# Mutational analysis of a minibinder against a putative bacterial pre-16S rRNA nuclease

Target sequence: MNPHSRSSGRLLGLDYGEVRIGIAISDPERRVASPLAVYQRRSQYEDADYFRRLVYQRSVSGIVVGLPRHTSGEEGAAAEAARQFGQWLQEITGLRVAYWDERFTTQQAERLLQQAGISGKIRREKLDMIAAQVMLQSYLDAGCPSTQPATPNSSA

Starting binder, 67 residues: MSSAASRRASRREYYRDFFKSALKKLKSESDFSEGAKALLEYISSNDFDSFSDEQLRIFYIVFFILQ

Structure prediction before any mutation:
């Protein structure tokens, strides 16, 4: 158990994609994740400015990046890209980055939007930040572990 | 009480305080969308403790989408 992780300030949760990044943020006590934004990627310099400003303005103290593993638990090119993105985030922000399994988070996000009756255009616009919220909430619910959960099926 | 049960209780209390505050703002002329207002009114017309964890999570996420 890692009790000191409960009061370490806001976490930023990121659903990495090559075109768009879904963003969620936690409360300072790390109890609940909120959807925050869908960021349309631009140049590397513009993206860096965006994330530096975001972490400063929201008093973010840590970052969680989703790992898009295969349903089998194996990591492929998408997970590798997410890890490279996380390394880059640490370089530009100085914040520690944790990686968290996001298998099935898109399905869960789609189900949540469907249950809410959210229409096609709004659903398409919001999906990525809801997926980020689902991923980050799962990390919070697990107690904000300092490493990925150990499982027999995990590539980690 | 287990750490998981403690986290669950803390999360539910967060939702309770959040919606209580949002409902108070609604009564004092907030800028909420019509959908967000309807959601808050629905929540206020029910016993909070009767909502499941999943329902509360859905309400919370949907509130951010609607506002």
């Amino acid at each position: 158990m890692n009790p000191h992780s409960r009061s370490s300030g806001r976490l930023l949760g990121l659903d990495y994609g090559e075109v768009r990044i879904g963003i969620a943020i936690s409360d300072p006590e790390r109890r609940v994740a909120s959807p925050l934004a869908v960021y349309q990627r631009r140049s590397q310099y513009e993206d860096a400015d965006y994330f530096r400003r975001l972490v400063y303005q929201r008093s973010v103290s840590g970052i969680v990046v989703g790992l898009p593993r295969h349903t089998s638990g194996e990591e492929g090119a998408a997970a590798e890209a997410a890890r490279q993105f996380g390394q880059w985030l640490q370089e530009i922000t100085g914040l520690r980055v944790a990686y968290w399994d996001e298998r099935f988070t898109t399905q869960q996000a789609e189900r949540l939007l469907q249950q809410a009756g959210i229409s096609g255009k709004i659903r398409r616009e919001k999906l990525d930040m809801i997926a980020a919220q689902v991923m980050l909430q799962s990390y919070l619910d697990a107690g904000c572990p300092s490493t990925q959960p150990a499982t027999p099926n995990s590539s980690a | 009480m287990s750490s998981a049960a403690s986290r669950r209780a803390s999360r539910r209390e967060y939702y309770r305080d959040f919606f209580k505050s949002a409902l108070k703002k609604l009564k004092s002329e907030s800028d909420f969308s019509e959908g967000a207002k309807a959601l808050l009114e629905y929540i206020s017309s029910n016993d909070f403790d009767s909502f499941s964890d999943e329902q509360l999570r859905i309400f919370y996420i949907v509130f951010f989408i609607l506002q």

The site combines a loop and strand region of the target (D27 and R31 to P35) with a largely helical surface running from L112 to G143. In the starting binder, helix 1 lies along target R31 and V32, with R7 hydrogen bonding to the backbone of target D141 and R11 forming a salt bridge with its side chain. Binder helix 3 presents Y60, I61, F64 and I65 to the target's strand and to the region around target I118 and I130.

All structures and binding effects described here are computed, not measured.

## S3L/R57Q/I65L

Predicted binding, given S3L/R57Q/I65L, drops relative to the starting design. In helix 3, Q57 gains a hydrogen bond to target Q133, while L65 trades target I118 for K126. Binder R7 also loses its bond to the target backbone, and loop position 3 stays unengaged. The losses may outweigh the new bond, and the starting design remains the running best.

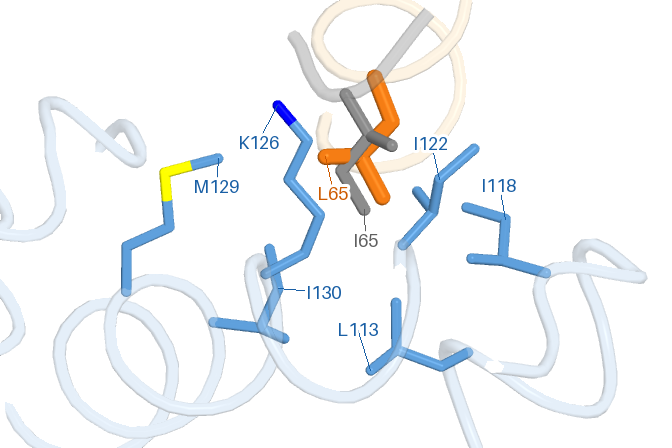
I65L near target I118, K126 and I130, with the old side chain gray, the new one orange and target residues blue. Throughout, dashed lines are the polar contacts of just the one model drawn; some don't hold up in repeat predictions, and the text doesn't count them.

## M1Q/I58S/I61L

With M1Q/I58S/I61L in place, the binder is expected to bind about as well as before. The small, polar S58 only grazes target L112, but L61 reaches target L112 and P35 while leaving I130, and binder I65 picks up target L113. These hydrophobic exchanges may cancel out. Position 1 stays unengaged, and nothing is carried forward.

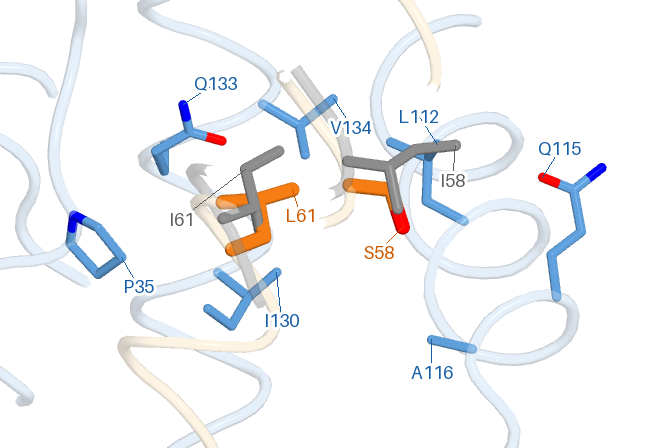
I61L and I58S near target P35, L112, I130 and Q133.

## M1Q/R57H/Y60F

Introducing M1Q/R57H/Y60F is predicted to raise binding. Where binder R57 only brushed the target, H57 rests against target L112 and hydrogen bonds to Q133, suiting a spot with both nonpolar and polar neighbors. F60 gives up the hydroxyl bond to target S34 but still covers V32 and S34. Binder E54 gains a hydrogen bond to target Q115, while Q1 remains uninvolved. The individual contributions are unresolved, and all three mutations enter the running best.

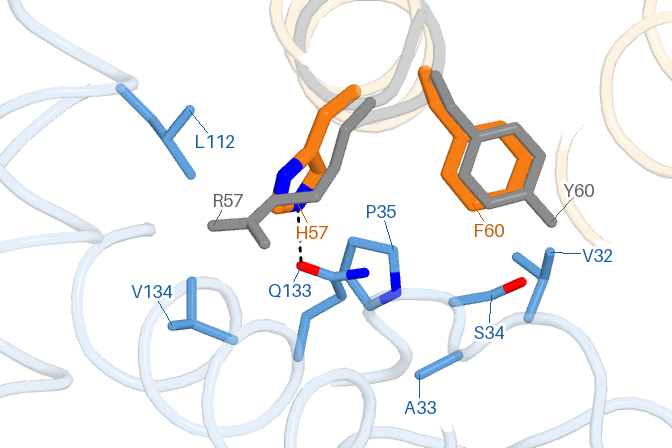
Y60F and R57H near target V32, S34, L112 and Q133.

## Y14H/F60Y/I65L

Modelled binding falls sharply with Y14H/F60Y/I65L. In helix 1, the smaller H14 hydrogen bonds to target R31 but loses D27. Binder Y60 recovers its bond to target S34, and L65 adds target L113 and K126. These added contacts do not explain so large a decline, and the variant is discarded.

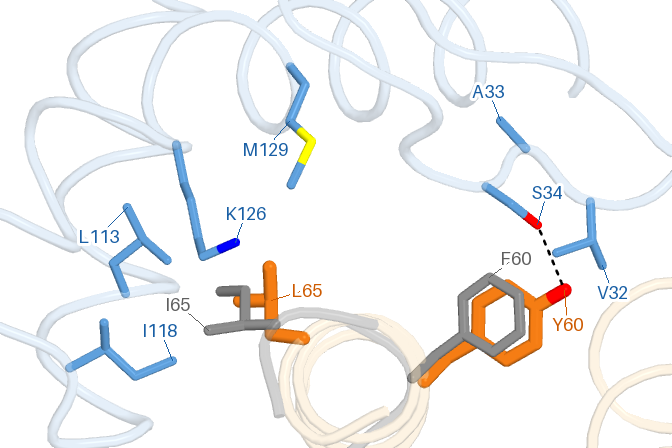
I65L and F60Y near target V32, S34, L113, I118 and K126.

## Q1H/E54D/H57V

With Q1H/E54D/H57V, the binder is expected to bind less well. Binder E54 forms a salt bridge with target R111 and a hydrogen bond to Q115; D54, one carbon shorter, makes neither. V57 loses target L112 and Q133, and binder H1 merely brushes target M1. Lost reach along helix 3 is a likely cause, and the running best stands.

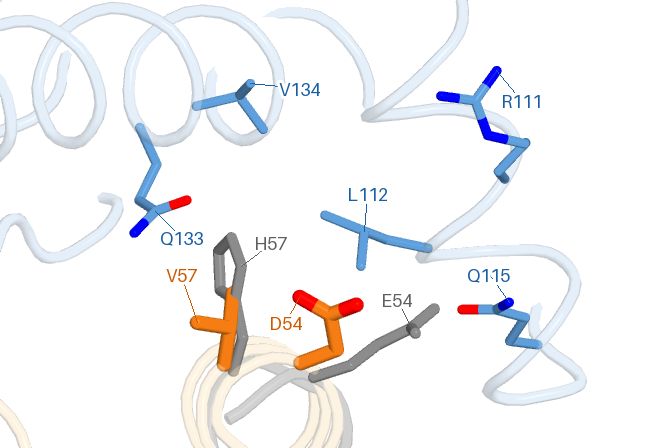
H57V and E54D near target R111, L112, Q115 and Q133.

## R7H/Y14F/I58V

Introducing R7H/Y14F/I58V greatly lowers predicted binding. Binder H7 keeps the backbone bond to target D141 but loses G143, along with most of arginine's positive charge. F14 retains the tyrosine's partners, while V58 exchanges target L112 for A116. These modest contact changes account poorly for the size of the loss, and none of the mutations is kept.

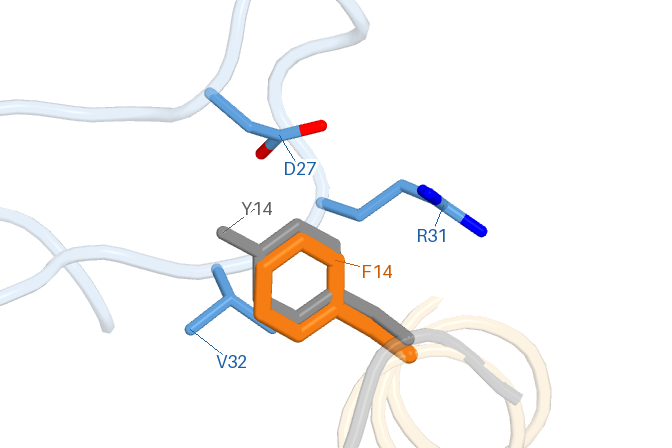
Y14F near target D27, R31 and V32.

## S10T/E54P/I65V

Computed binding, given S10T/E54P/I65V, drops. Binder T10 meets target R31 as serine did, and V65 keeps target I118 and I130 while adding K126. The clearest loss is at P54, which has no side-chain group able to bond with target R111 or Q115 and may also strain helix 3. The running best is unchanged.

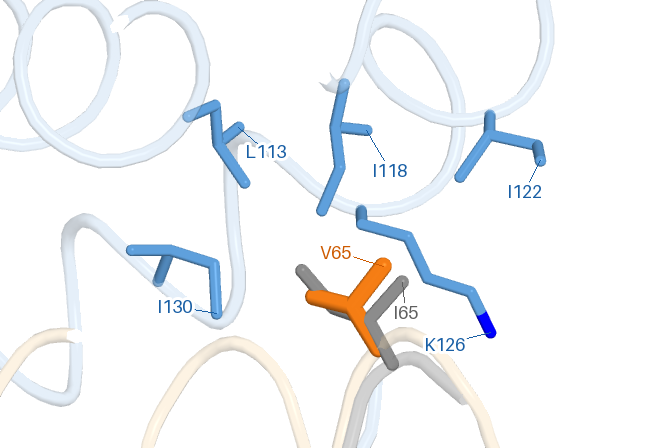
I65V near target I118, K126 and I130.

## Y14R/E54Q/F60I

With Y14R/E54Q/F60I in place, predicted binding is roughly unchanged. The binder shifts, and R14 leaves target D27 and V32 to form a salt bridge with D141 and a hydrogen bond to the L140 backbone. Binder R11 and Y15 gain target Q137, while R7 and S10 lose their contacts. Neutral Q54 keeps target Q115 but not R111, and I60 only skims the strand. The new polar contacts may offset the losses, but the variant is not adopted.

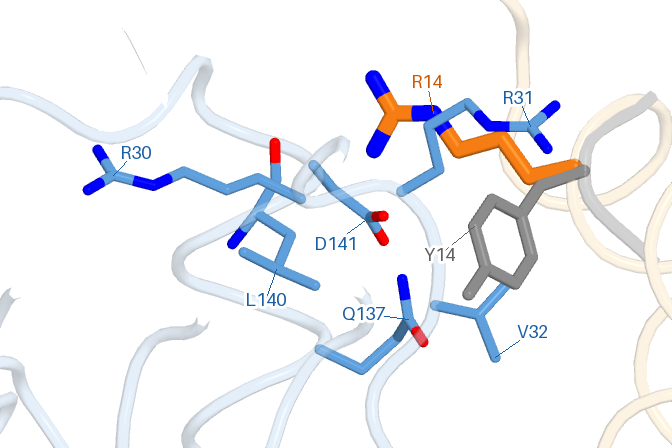
Y14R near target R31, L140 and D141, with the old binder overlaid on the new pose.

## Y14K/E54S/V62L

Introducing Y14K/E54S/V62L is expected to weaken binding substantially. Binder K14 keeps the tyrosine's partners and adds salt bridges to target D27 and E29, but the short S54 loses target R111 and Q115. The bulkier L62 moves from target A116 to L112 and L113, and neighboring I61 loses target P35 and Q133. A disturbed fit of helix 3 may outweigh the charge pairing, and the variant is set aside.

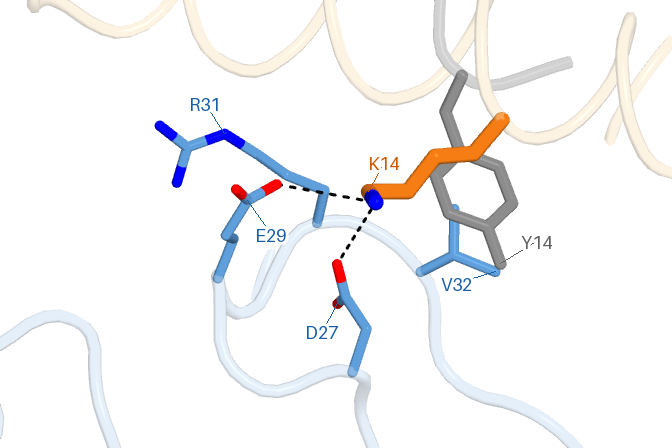
Y14K near target D27, E29, R31 and V32.

## R7K/E54R/I61L

Predicted binding falls steeply with R7K/E54R/I61L. Binder K7 loses the backbone bond to target D141. R54 still bonds to target Q115, but its reversed charge rules out the salt bridge with R111. L61 loses target P35, and binder V62 loses target A116. Because I61L also appears in a neutral variant, the polar losses are the likelier cause. The running best stands.

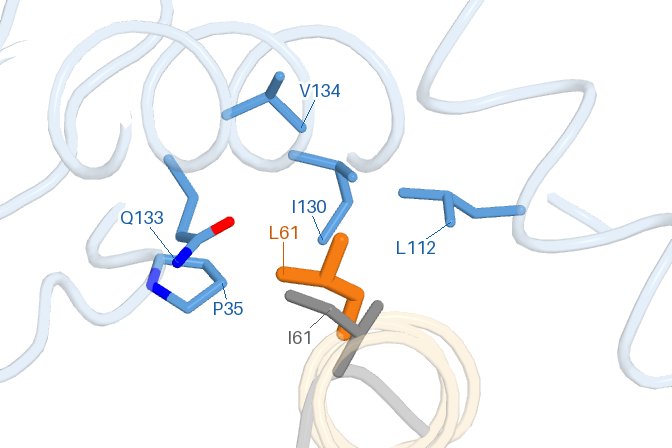
I61L near target P35, I130 and Q133.

## S10M/Y14E/Y15F

With S10M/Y14E/Y15F, the binder is expected to bind much less well. All three helix 1 positions disengage from the target's R31 and V32 loop. The binder shifts, bringing its L39 and Y42 against the target's Q115 to I118 stretch. Repulsion between binder E14 and target D27 could contribute, although the mutations are not tested separately. None is retained.

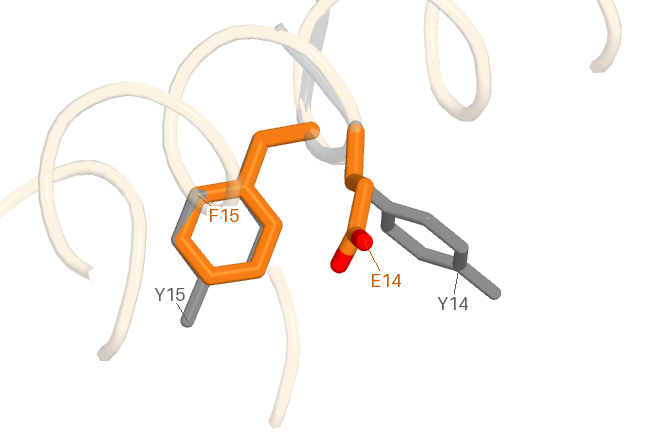
Y14E and Y15F, with the old binder overlaid on the new pose and no target residue close enough to draw.

## Q1E/R7K/S10N

Introducing Q1E/R7K/S10N lowers modelled binding. Binder E1 is unengaged, and N10 preserves the contact with target R31. K7 touches target D141 but loses the backbone bond and G143, suggesting that positive charge alone cannot replace arginine's reach and hydrogen-bonding geometry. The running best is kept.

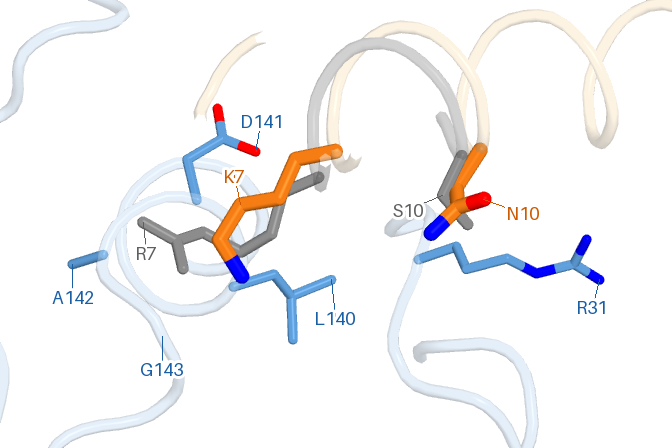
R7K and S10N near target R31, D141 and G143.

## S10G/V62A/F64V

Predicted binding, given S10G/V62A/F64V, rises. All three side chains shrink: binder G10 scarcely meets target R31, A62 keeps target A116, and V64 keeps target P35 while releasing S34. Binder L66 newly contacts target I118. Reduced bulk may let the end of helix 3 settle against this hydrophobic patch, though no single mutation can be credited. This variant becomes the running best.

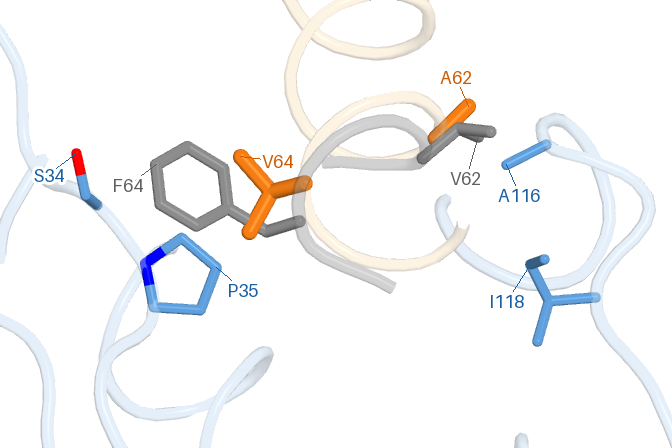
F64V and V62A near target S34, P35, A116 and I118.

## G10Y/Y14P/I65V

With G10Y/Y14P/I65V in place, computed binding is far weaker. Neither Y10 nor P14 engages the target, and in the shifted pose binder R7 loses target D141 and G143. V65 trades target I118 for K126. Proline lacks the backbone NH needed within a helix, so distortion of helix 1 is plausible. The variant is discarded.

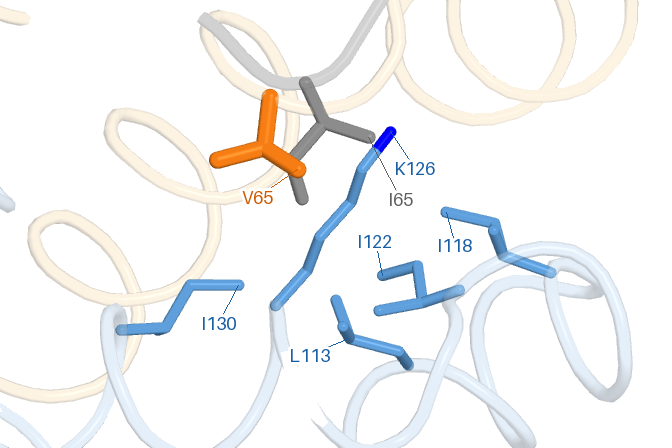
I65V near target I118, K126 and I130.

## G10K/H57Q/F60Y

Introducing G10K/H57Q/F60Y is predicted to reduce binding. Binder K10 leans on target R31, bringing like charges together. Q57 keeps the hydrogen bond to target Q133 but lacks the ring's contact with L112. Y60 bonds to target S34, while binder I61 loses target P35. Both variants that restore this hydroxyl decline, so its bond may offer little benefit. The running best stands.

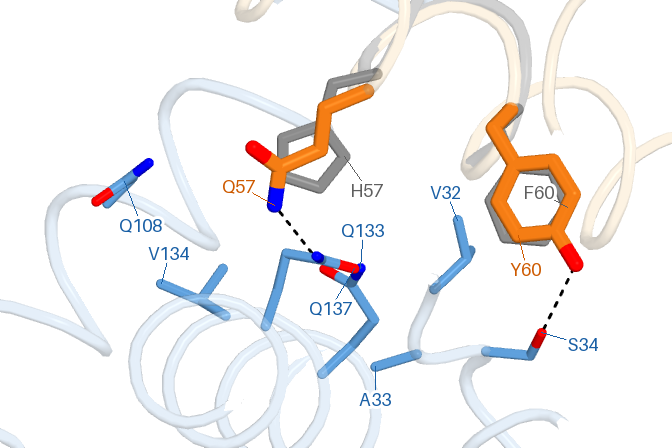
F60Y and H57Q near target V32, S34 and Q133.

## R7I/E13A/Y14H

Modelled binding drops with R7I/E13A/Y14H. Binder A13 remains marginal to target R31, and H14 keeps the tyrosine's partners. The nonpolar I7 touches target D141, but its side chain cannot donate a hydrogen bond and no longer reaches G143, the most evident deficit. The mutations are not carried forward.

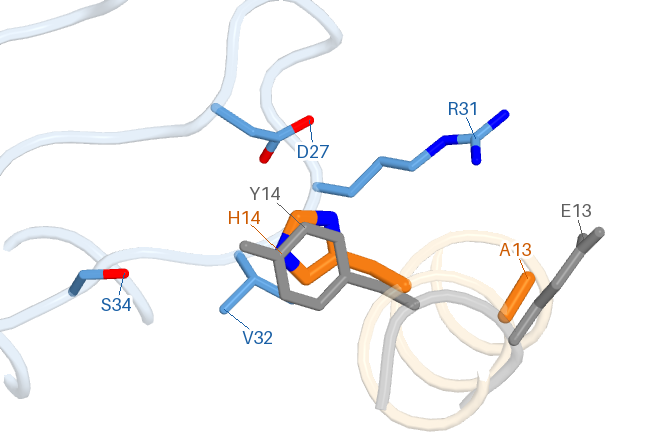
Y14H and E13A near target D27, R31 and V32.

## E13K/F60D/I65L

With E13K/F60D/I65L, the binder is expected to bind far more weakly. It adopts a different pose: K13 leaves target R31, D60 moves from target V32 and S34 to V134, and L65 exchanges target I118 and I130 for I122. The cost of burying a carboxylate in place of a phenyl ring may drive the rearrangement. The running best is unchanged.

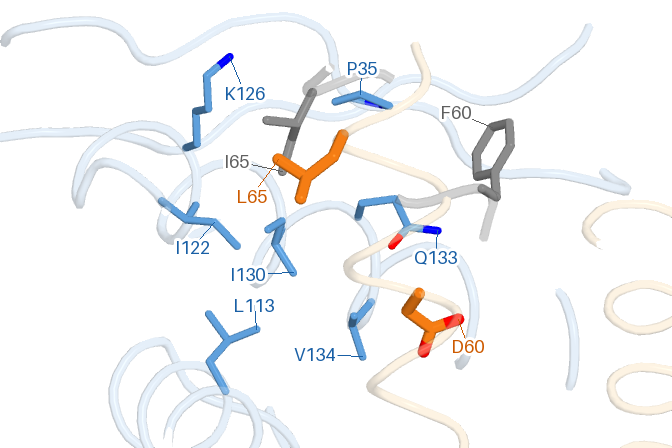
I65L and F60D near target I122, I130 and V134.

## R7E/E13P/F60D

Introducing R7E/E13P/F60D markedly lowers predicted binding. Binder E7 places a negative charge near target D141 in place of arginine's hydrogen bond, while P13 and D60 make no lasting contact. The binder shifts, and its Y14, Y15 and H57 lose target D27, V32 and L112, respectively. Repulsion, helix disruption and lost hydrophobic contact could all contribute. The variant is not kept.

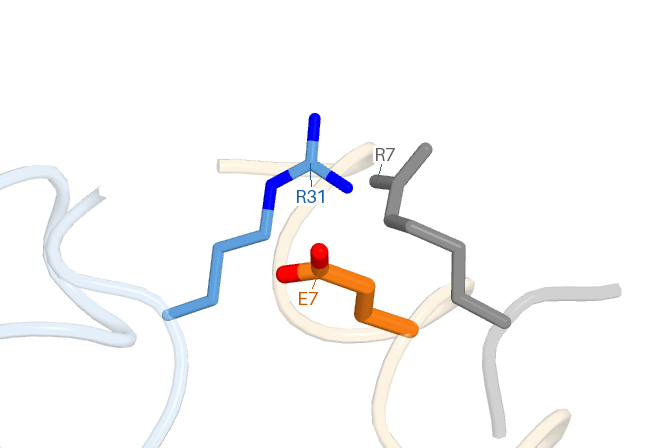
R7E with target R31, the old binder overlaid on the new pose.

## I58S/A62H/I65V

Computed binding, given I58S/A62H/I65V, stays about level. Binder S58 largely releases target Q115 and A116, but H62 covers both and hydrogen bonds to the L112 backbone. V65 trades target I130 for L113 and K126, and binder L66 loses target I118. Gains and losses appear to balance, and the running best stands.

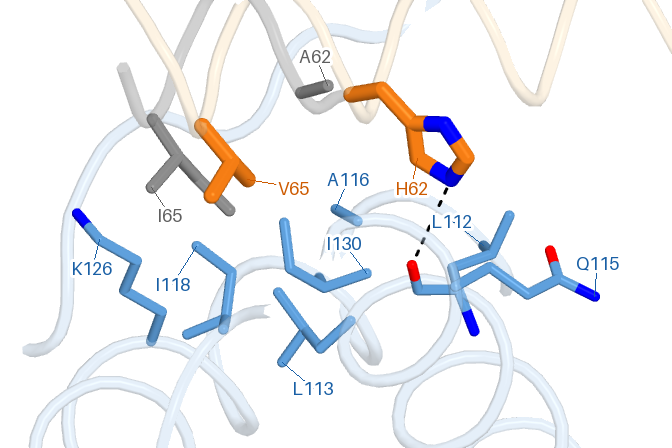
I65V and A62H near target L112, L113, Q115, A116 and I118.

## Final design

The best design overall carries M1Q/S10G/R57H/Y60F/V62A/F64V. It is predicted to bind far better than the starting design, with a confidently modelled interface.

Final sequence: QSSAASRRAGRREYYRDFFKSALKKLKSESDFSEGAKALLEYISSNDFDSFSDEQLHIFFIAFVILQ

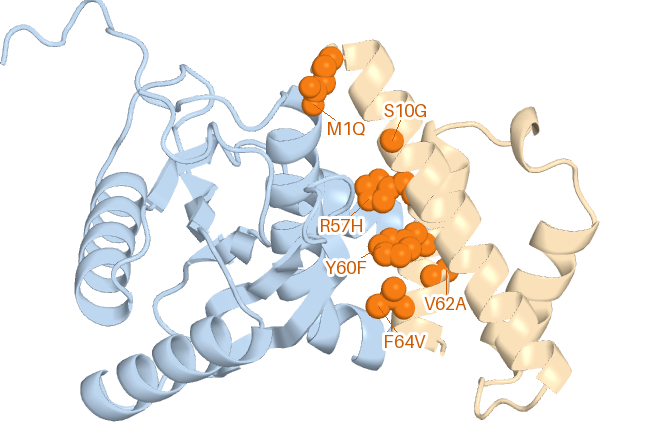
The final complex, with the target pale blue, the binder pale orange and side chains that differ from the start as orange spheres.

## What the target wants from a binder

On binder helix 1, the predictions favor R7 and R11 facing target D141, and Y14 and Y15 against the target loop around V32. Every variant replacing R7 fares worse. At position 14, only arginine appears in a variant that holds level, and it does so in a shifted pose.

On binder helix 3, they favor H57 between target L112 and Q133, a nonpolar F60 over target V32 and S34, and aliphatic I61, I65 and L66 across target P35, I130 and I118. The compact A62 and V64 are favored as a set with G10, while positions 58 and 62 tolerate some compensating changes. Glutamate or glutamine at position 54 appears preferable, possibly for its reach toward target Q115, although that bond is not a steady feature of the final model.

The predictions disfavor acidic side chains at binder positions 7, 14 and 60, prolines in the contacting helices, and leucine at position 65. Extra hydrogen bonds or salt bridges do not reliably improve predicted binding. Because every variant combines mutations, these preferences remain inferences.